# Fitting a Helical Minibinder to a Bacterial Zinc Finger Protein

A protein surface that mixes charged loops with nonpolar stretches of helix poses a problem of exchange. Covering its hydrocarbon releases water favorably, but any polar group buried along the way needs a partner to replace the water it loses. A 66-residue minibinder faced such a surface on a zinc finger domain-containing protein from Corynebacterium argentoratense.

The target sequence, possibly a single domain of that protein: MTREKRSLREVLPLASMVANMVAVYDPMLPRNSEMLIRGWAEQLALTNLEDVDLKEGVLRAYRGQELPANRIGTIIFEATEARKVRLRSSVVRGLQSGGEVQRRQGPVLAAYESTGALGVACSDCAADVGSWCTRDGEPTRIPHVSRIALAKRDG

The starting binder: SLYYLLTELERIIFNAIVNYLTEDMSEEEKKRNRKILIKVFVKAKDIPGLDADDIFDILLDKVANQ

Modelled complex:
């Protein structure tokens, strides 16, 4: 599986931002090093990490008592984990369960609106007009295919 | 493009999922991810027993693991 590489020009601002943040925590970081920033940009170009993920990655990489031995590698690892959580949580309404915070994905309003699904009842889960589709007792993020198909026939 | 080989219903489903997954991305990132996700969607739509919500999870996992 081949990932599409971002251009160096696209990621240099991200690498510079990361270096600036790291400088707050890491006294051993070479300051104003174009070679460091370019080297980090080459590593970041192999990823789809965004600024919000990289900010969290830096915070996590420097949360411990020891400085990371592989700065950019640790930051990329932590940012990748943060990206997974962020992307999954973008559709989740937060619910607390059993004394732990547990995020659950809820319905994607834009998907229900753009498909017209709320205008018809679902033949799959029997959701009424205006109600979310359900699966295993939970609202589905995307309406059932049969409901979407019905909505488009009646449009 | 693989997108134009989809049925109208399949395009509606694809767009509903992908527009949400990519809404906070730059236009360049949206274009890149749509090219990747259409390939995954074409394979996933033909798997028996998957509903749209299962396809959502497959596409989400692909984007999150890029």

All structures and effects described here came from computation, not from experiment.

In the starting model, the binder's first helix laid L9, I12, I13 and A16 against a target patch formed by A111, T115, V145, I148, A149 and K152. Its third helix and the loop before it faced the target loop carrying R135, T140, R141 and I142. Each round altered the best design so far, the incumbent, and was judged against it. Residues below belong to the binder unless identified as the target's.

## The helical patch and the arginine loop

Round 1 substituted I to Y at position 13 and came out far behind in the prediction. I13, in the first helix, had rested against target V145, whereas the tyrosine variant could not be placed reliably on the target. A large ring ending in a hydroxyl probably did not fit this nonpolar space.

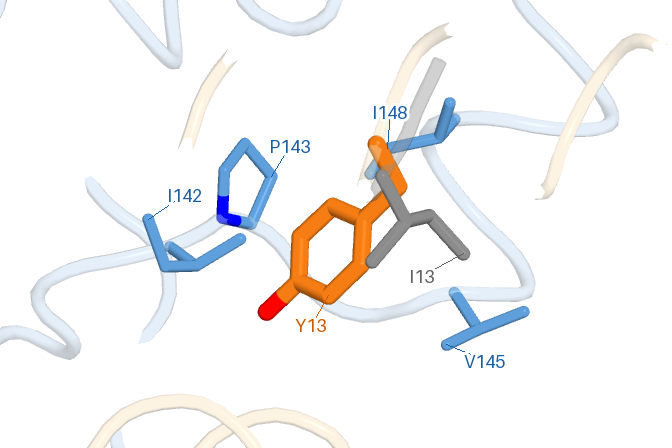
I to Y at position 13, overlaid on the earlier pose, with the old side chain in gray, the new in orange, and target I142, P143, V145 and I148 in blue. Here and below, any dashes link polar atoms that lie close in one sampled model; the text goes by what most predictions agree on, which may be fewer bonds.

In round 2, D to E at position 53 was predicted to be harmless but no improvement, and it was not kept. Near the start of the third helix, either acid formed a salt bridge with target R141 and hydrogen bonds to the backbone of target R141 and I142. The loop apparently accepted a carboxylate on either length of side chain.

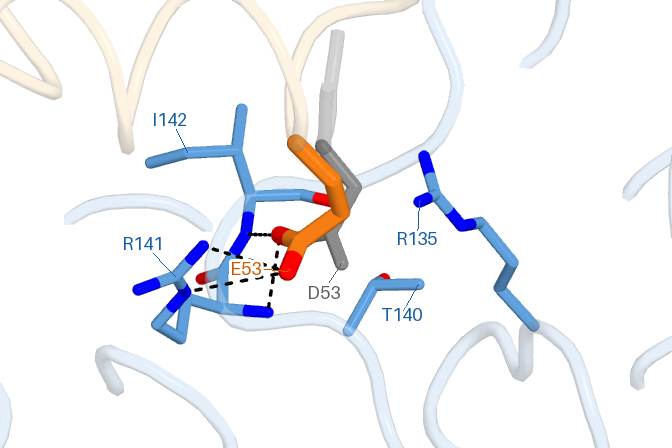
D to E at position 53, beside target R135, T140, R141 and I142.

The substitution of round 3, A to Q at position 52, was expected to enhance affinity and gave a new incumbent. From the head of the third helix, alanine had touched only target I142. Glutamine extended along target P143 and H144 and hydrogen-bonded to the backbone of I142, while L9 gained contact with target V145 and D51 with target R135. The longer side chain plausibly helped by covering more of the loop while finding a partner for its amide.

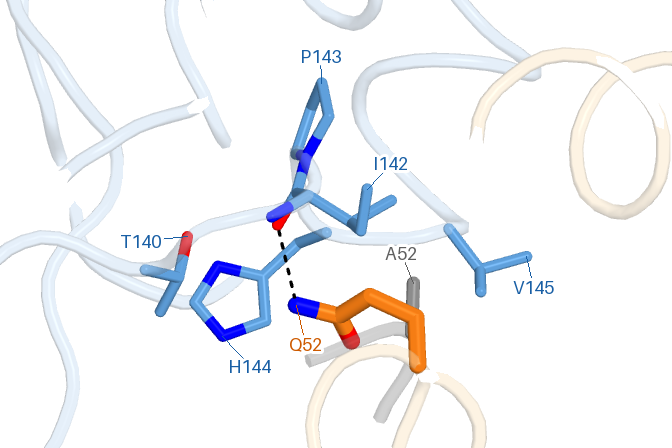
A to Q at position 52, with target T140, I142, P143, H144 and V145.

## The second helix and the end of the first

Round 4 tried I to V at position 36, which came out level in the prediction. Neither side chain at this second-helix position made lasting contact with the target, so the lost carbon presumably mattered little. Isoleucine stayed.

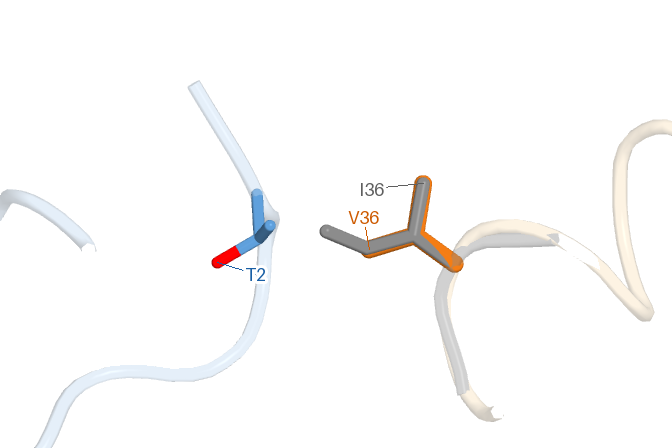
I to V at position 36, with the old binder overlaid on the new pose and target T2 drawn.

Y to F at position 20, in round 5, was expected to leave affinity about unchanged and was not adopted. The first-helix tyrosine had leaned on target V108 and hydrogen-bonded to the backbone of target S90. Phenylalanine kept the V108 contact in a shifted pose, suggesting that the hydroxyl was dispensable.

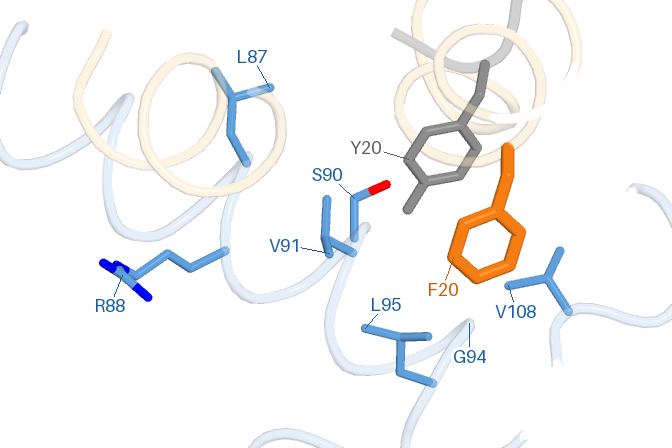
Y to F at position 20, among target residues including S90, V91 and V108.

## Around target R135 and R141, and along the flanks

Round 6 changed D to N at position 51, a substitution predicted to be very harmful. In the loop before the third helix, aspartate had formed a salt bridge with target R135. Asparagine still touched the arginine but could not pair with its charge, and D54 lost its own bridge to that residue. Q52 and D53 made new polar contacts with target R135, evidently without compensating. Since acid and amide are nearly the same size, the missing charge was the likely cause.

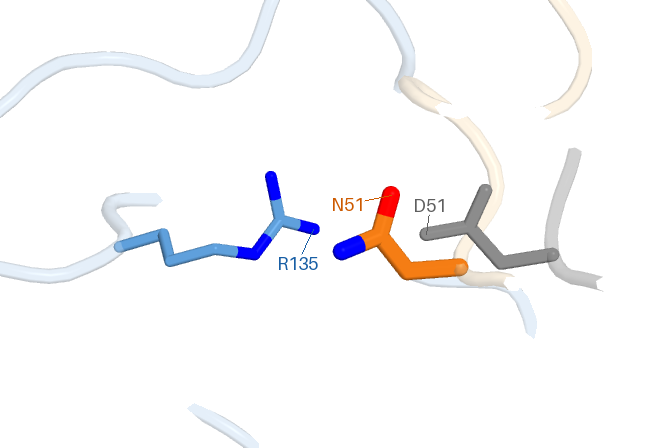
D to N at position 51, next to target R135.

Round 7 combined I to F at position 13, D to W at position 57 and Q to L at position 66, and was expected to reduce affinity sharply. No dependable bound arrangement emerged. I13 had contacted target V145 and D57 had paired with target R141, while the terminal Q66 only grazed target R3 and N48. The ring at position 13 recalled round 1, but the lost acid could also have contributed.

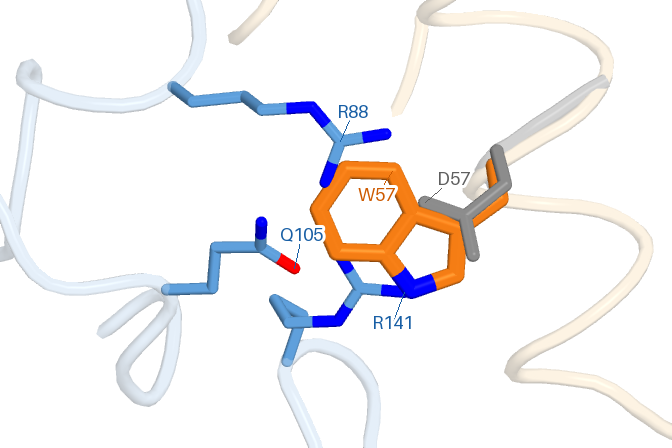
D to W at position 57, overlaid on the earlier pose near target R88, Q105 and R141.

With K to R at position 43, round 8 came out neither ahead nor behind in the prediction, and lysine was retained. The pose shifted, but neither residue engaged the target steadily from this second-helix position, and the charge was conserved.

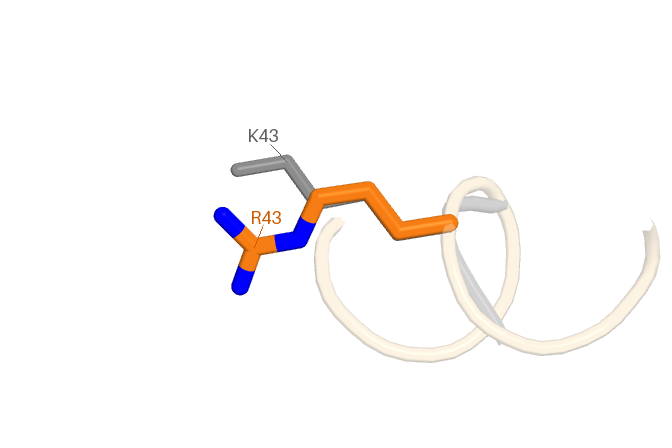
K to R at position 43, with the old binder overlaid on the new pose and no target residue near enough to draw.

In round 9, F to H at position 56 was predicted to be strongly harmful. The third-helix phenylalanine had lain against target R141 and I142. Histidine kept these neighbors and even added a hydrogen bond to the arginine, so the contacts alone did not explain the loss. Perhaps the smaller, more polar ring cost more to remove from water than that bond repaid.

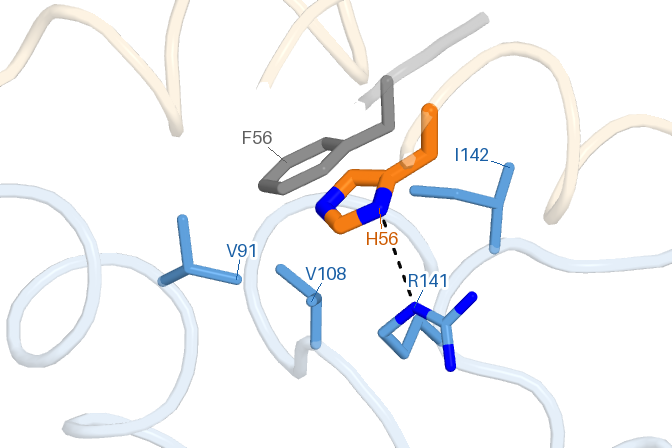
F to H at position 56, with target V91, V108, R141 and I142.

Round 10 brought together Y to W at position 20, E to K at position 29 and K to M at position 39, and fell far behind in the prediction. Tryptophan still met target V108 but lacked the hydrogen bond to target S90. In the second helix, K29 gave up the contacts of E29 with target N48 and E50, and position 39 remained unengaged. Removing the like-charge approach to target E50 might have seemed useful, yet the pose shifted, and no single substitution could be blamed for the result.

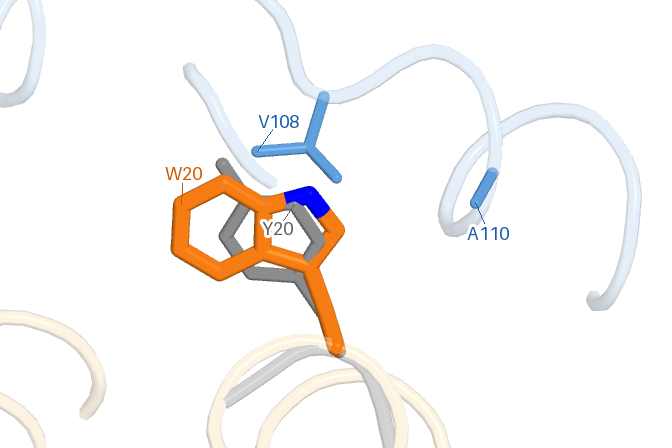
Y to W at position 20, with the old binder overlaid on the new pose beside target V108 and A110.

The substitutions of round 11 were Y to S at position 20, D to L at position 53 and Q to D at position 66, together expected to reduce affinity greatly. The model found no convincing placement. Serine removed the ring that had met target V108, and a leucine side chain could not reproduce the acid's bonds to target R141 and I142. Either seemed a likelier cause than the change at the loosely engaged terminus.

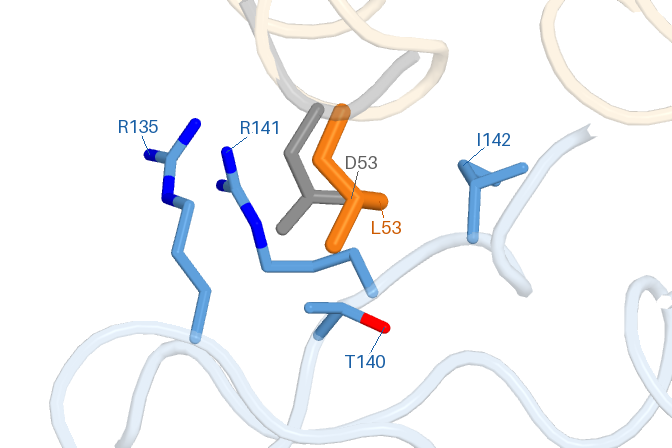
D to L at position 53, overlaid on the earlier pose with target R135, T140, R141 and I142.

Round 12 joined N to D at position 19, D to E at position 53 and K to R at position 62, and came out ahead in the prediction. All three entered the incumbent. D19 had no stable target partner, E53 preserved the aspartate's contacts, and R62 merely brushed target V24 and Y25. The binder shifted, however, bringing I47, L50 and D54 against target N20, M21 and K55, respectively, while E8 lost a salt bridge to target K152. The new seating may explain the gain, which could not be assigned to one substitution; E53 alone had made no difference in round 2.

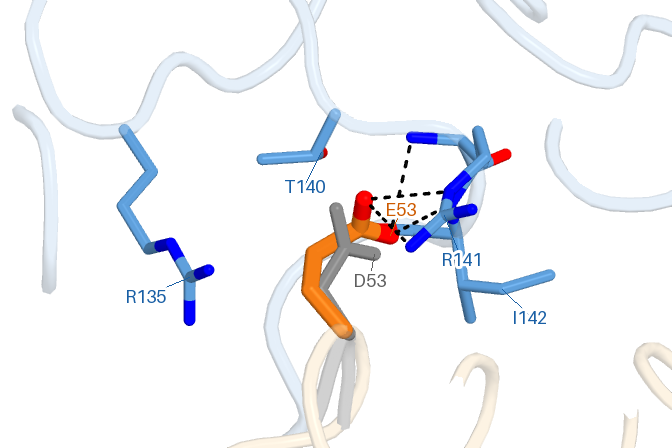
D to E at position 53, with the old binder overlaid on the new pose at target R135, T140, R141 and I142.

## The contact faces of the three helices

In round 13, L to I at position 9, Y to F at position 20 and E to N at position 53 were jointly predicted to be very harmful. The binder took a different pose, in which I9 touched target K152 in place of V145 and F20 still met target V108. N53 lost the salt bridge to target R141 and the hydrogen bond to target I142. As phenylalanine had been tolerated earlier, suspicion fell on the missing acid or the altered branching at position 9.

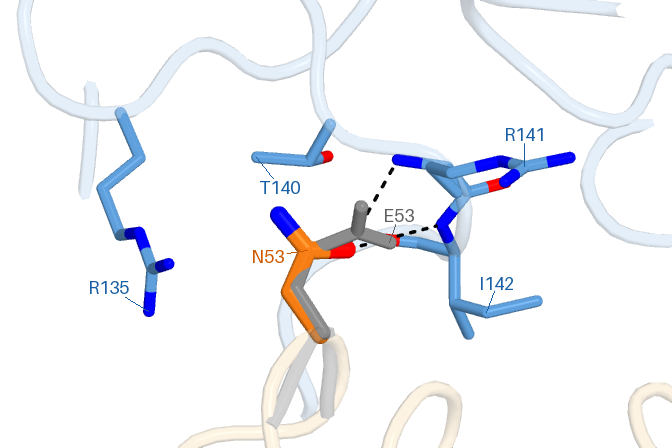
E to N at position 53, with the old binder overlaid on the new pose near target R135, T140, R141 and I142.

Round 14 introduced I to T at position 12, D to Y at position 51 and I to F at position 58, and ended far behind in the prediction. The pose changed here too. T12 gained a hydrogen bond to target K152, but Y51 scarcely reached target R135, and F58 lost the isoleucine's contact with target Y25. Harm from removing the salt bridge at position 51 would agree with round 6, although it was not isolated here.

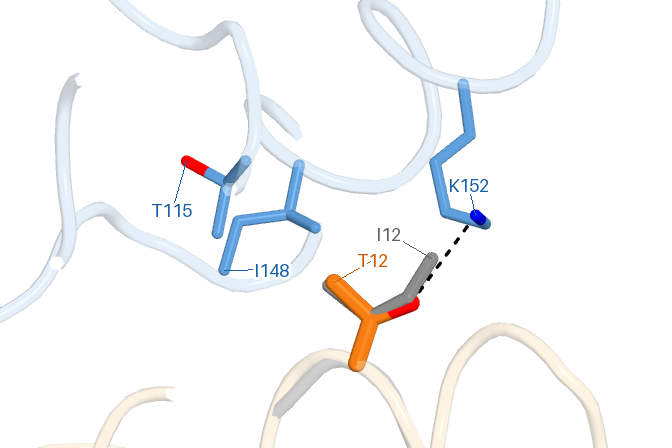
I to T at position 12, with the old binder overlaid on the new pose beside target T115, I148 and K152.

K to L at position 43, D to A at position 57 and N to H at position 65 made up round 15, which was expected to reduce affinity severely. In the incumbent, K43 by now touched target V24, D57 paired with target R141, and N65 lay against target R63. The variant had no trustworthy pose. As in round 7, D57 was removed alongside other changes, so its importance remained plausible but unproven.

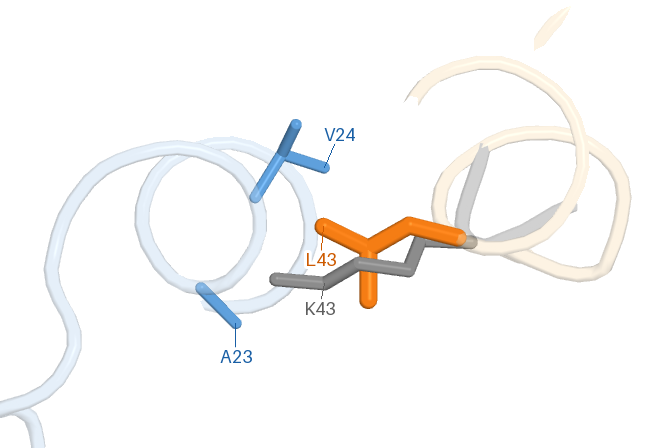
K to L at position 43, overlaid on the earlier pose near target A23 and V24.

Round 16 substituted V to L at position 40, which was predicted to be helpful and was carried forward. From the second helix, valine had only skimmed target V24, whereas leucine settled against target Y25. Contacts also appeared between I58 and target M21, D61 and target L59, and E53 and target R135. The longer aliphatic side chain probably closed a gap over this nonpolar patch.

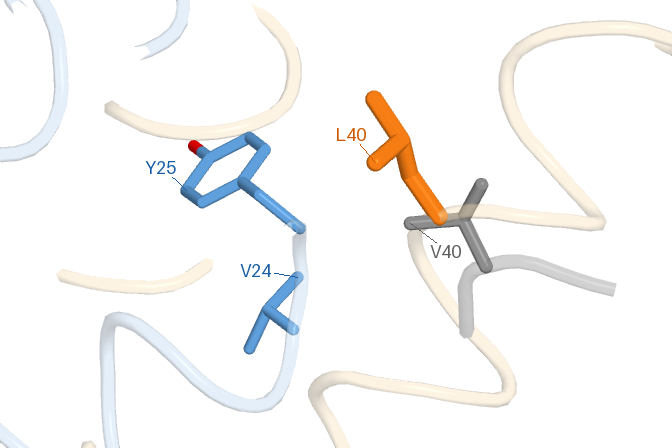
V to L at position 40, facing target V24 and Y25.

## The backbone of the arginine loop

In round 17, E to Q at position 53 came out far behind in the prediction. Glutamine kept a hydrogen bond to the backbone of target R141, but lost the salt bridge to that residue and the bond to target I142. D57 also lost its bridge to target R141, which now hydrogen-bonded to Y20. With shape nearly conserved, the result pointed to the carboxylate, which can attract an arginine while accepting hydrogen bonds on both oxygens.

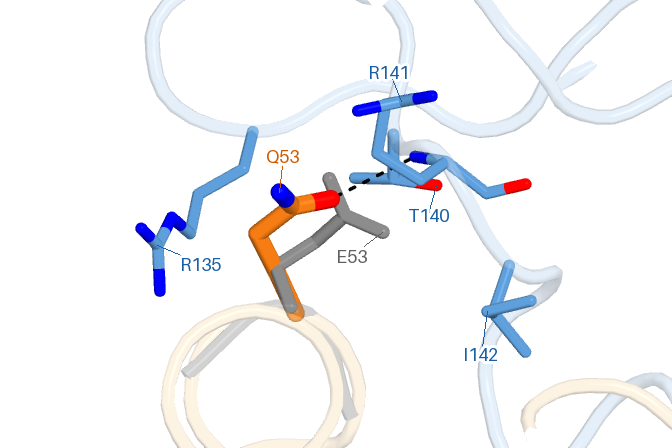
E to Q at position 53, beside target R135, T140, R141 and I142.

Round 18 tested E to I at position 53, and this substitution was predicted to be highly harmful. The variant could not be positioned with confidence. A branched hydrocarbon offers neither charge nor hydrogen bonds, and presumably could not replace glutamate against target R141 and the adjoining backbone.

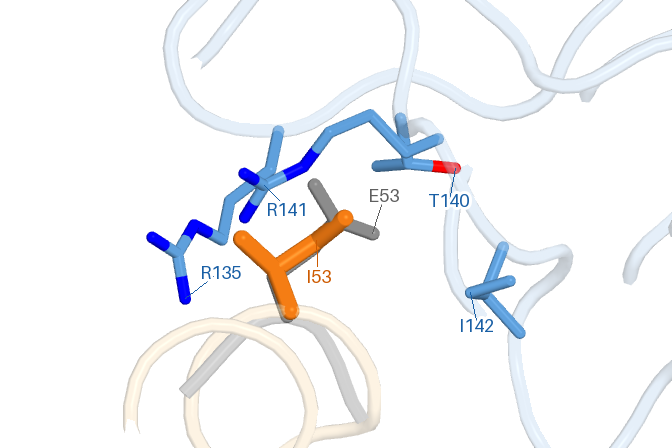
E to I at position 53, overlaid on the earlier pose with target R135, T140, R141 and I142.

## The interface as a whole

The best design was the incumbent from round 16, which came out far ahead of the start in the prediction. It carried N to D at position 19, V to L at position 40, A to Q at position 52, D to E at position 53 and K to R at position 62, and its interface was modelled with confidence.

Its sequence: SLYYLLTELERIIFNAIVDYLTEDMSEEEKKRNRKILIKLFVKAKDIPGLDQEDIFDILLDRVANQ

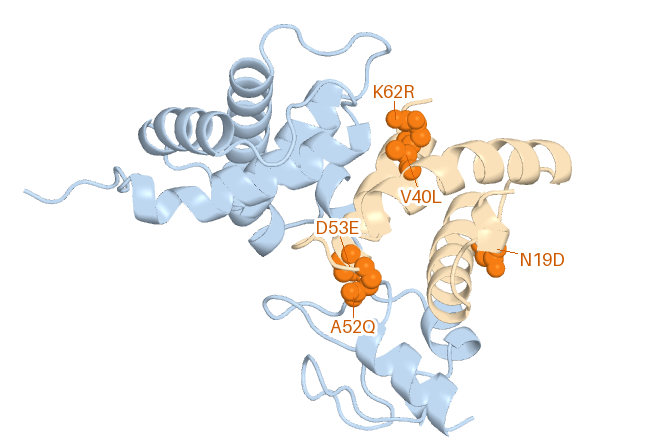
The whole final complex, with the target in pale blue, the binder in pale orange and the side chains that differ from the start as orange spheres.

Above all, the predictions favored acids facing the target's arginine loop: aspartate at position 51 for target R135, and aspartate or glutamate at position 53 for target R141 and the neighboring backbone. D54, D57 and D61 extended this network of salt bridges, though none was tested alone. Beside the acids, the preferred residues were glutamine at position 52, following the loop's backbone, and phenylalanine at position 56, covering target R141 and I142.

On the target's helices, the predictions favored aliphatic side chains of suitable reach, with L9 and I13 around target V145 and L40 against target Y25. Position 20 accepted either tyrosine or phenylalanine. The changes to avoid were aromatic rings at position 13, histidine at position 56, and neutral replacements at positions 51 and 53, even amides of almost identical shape.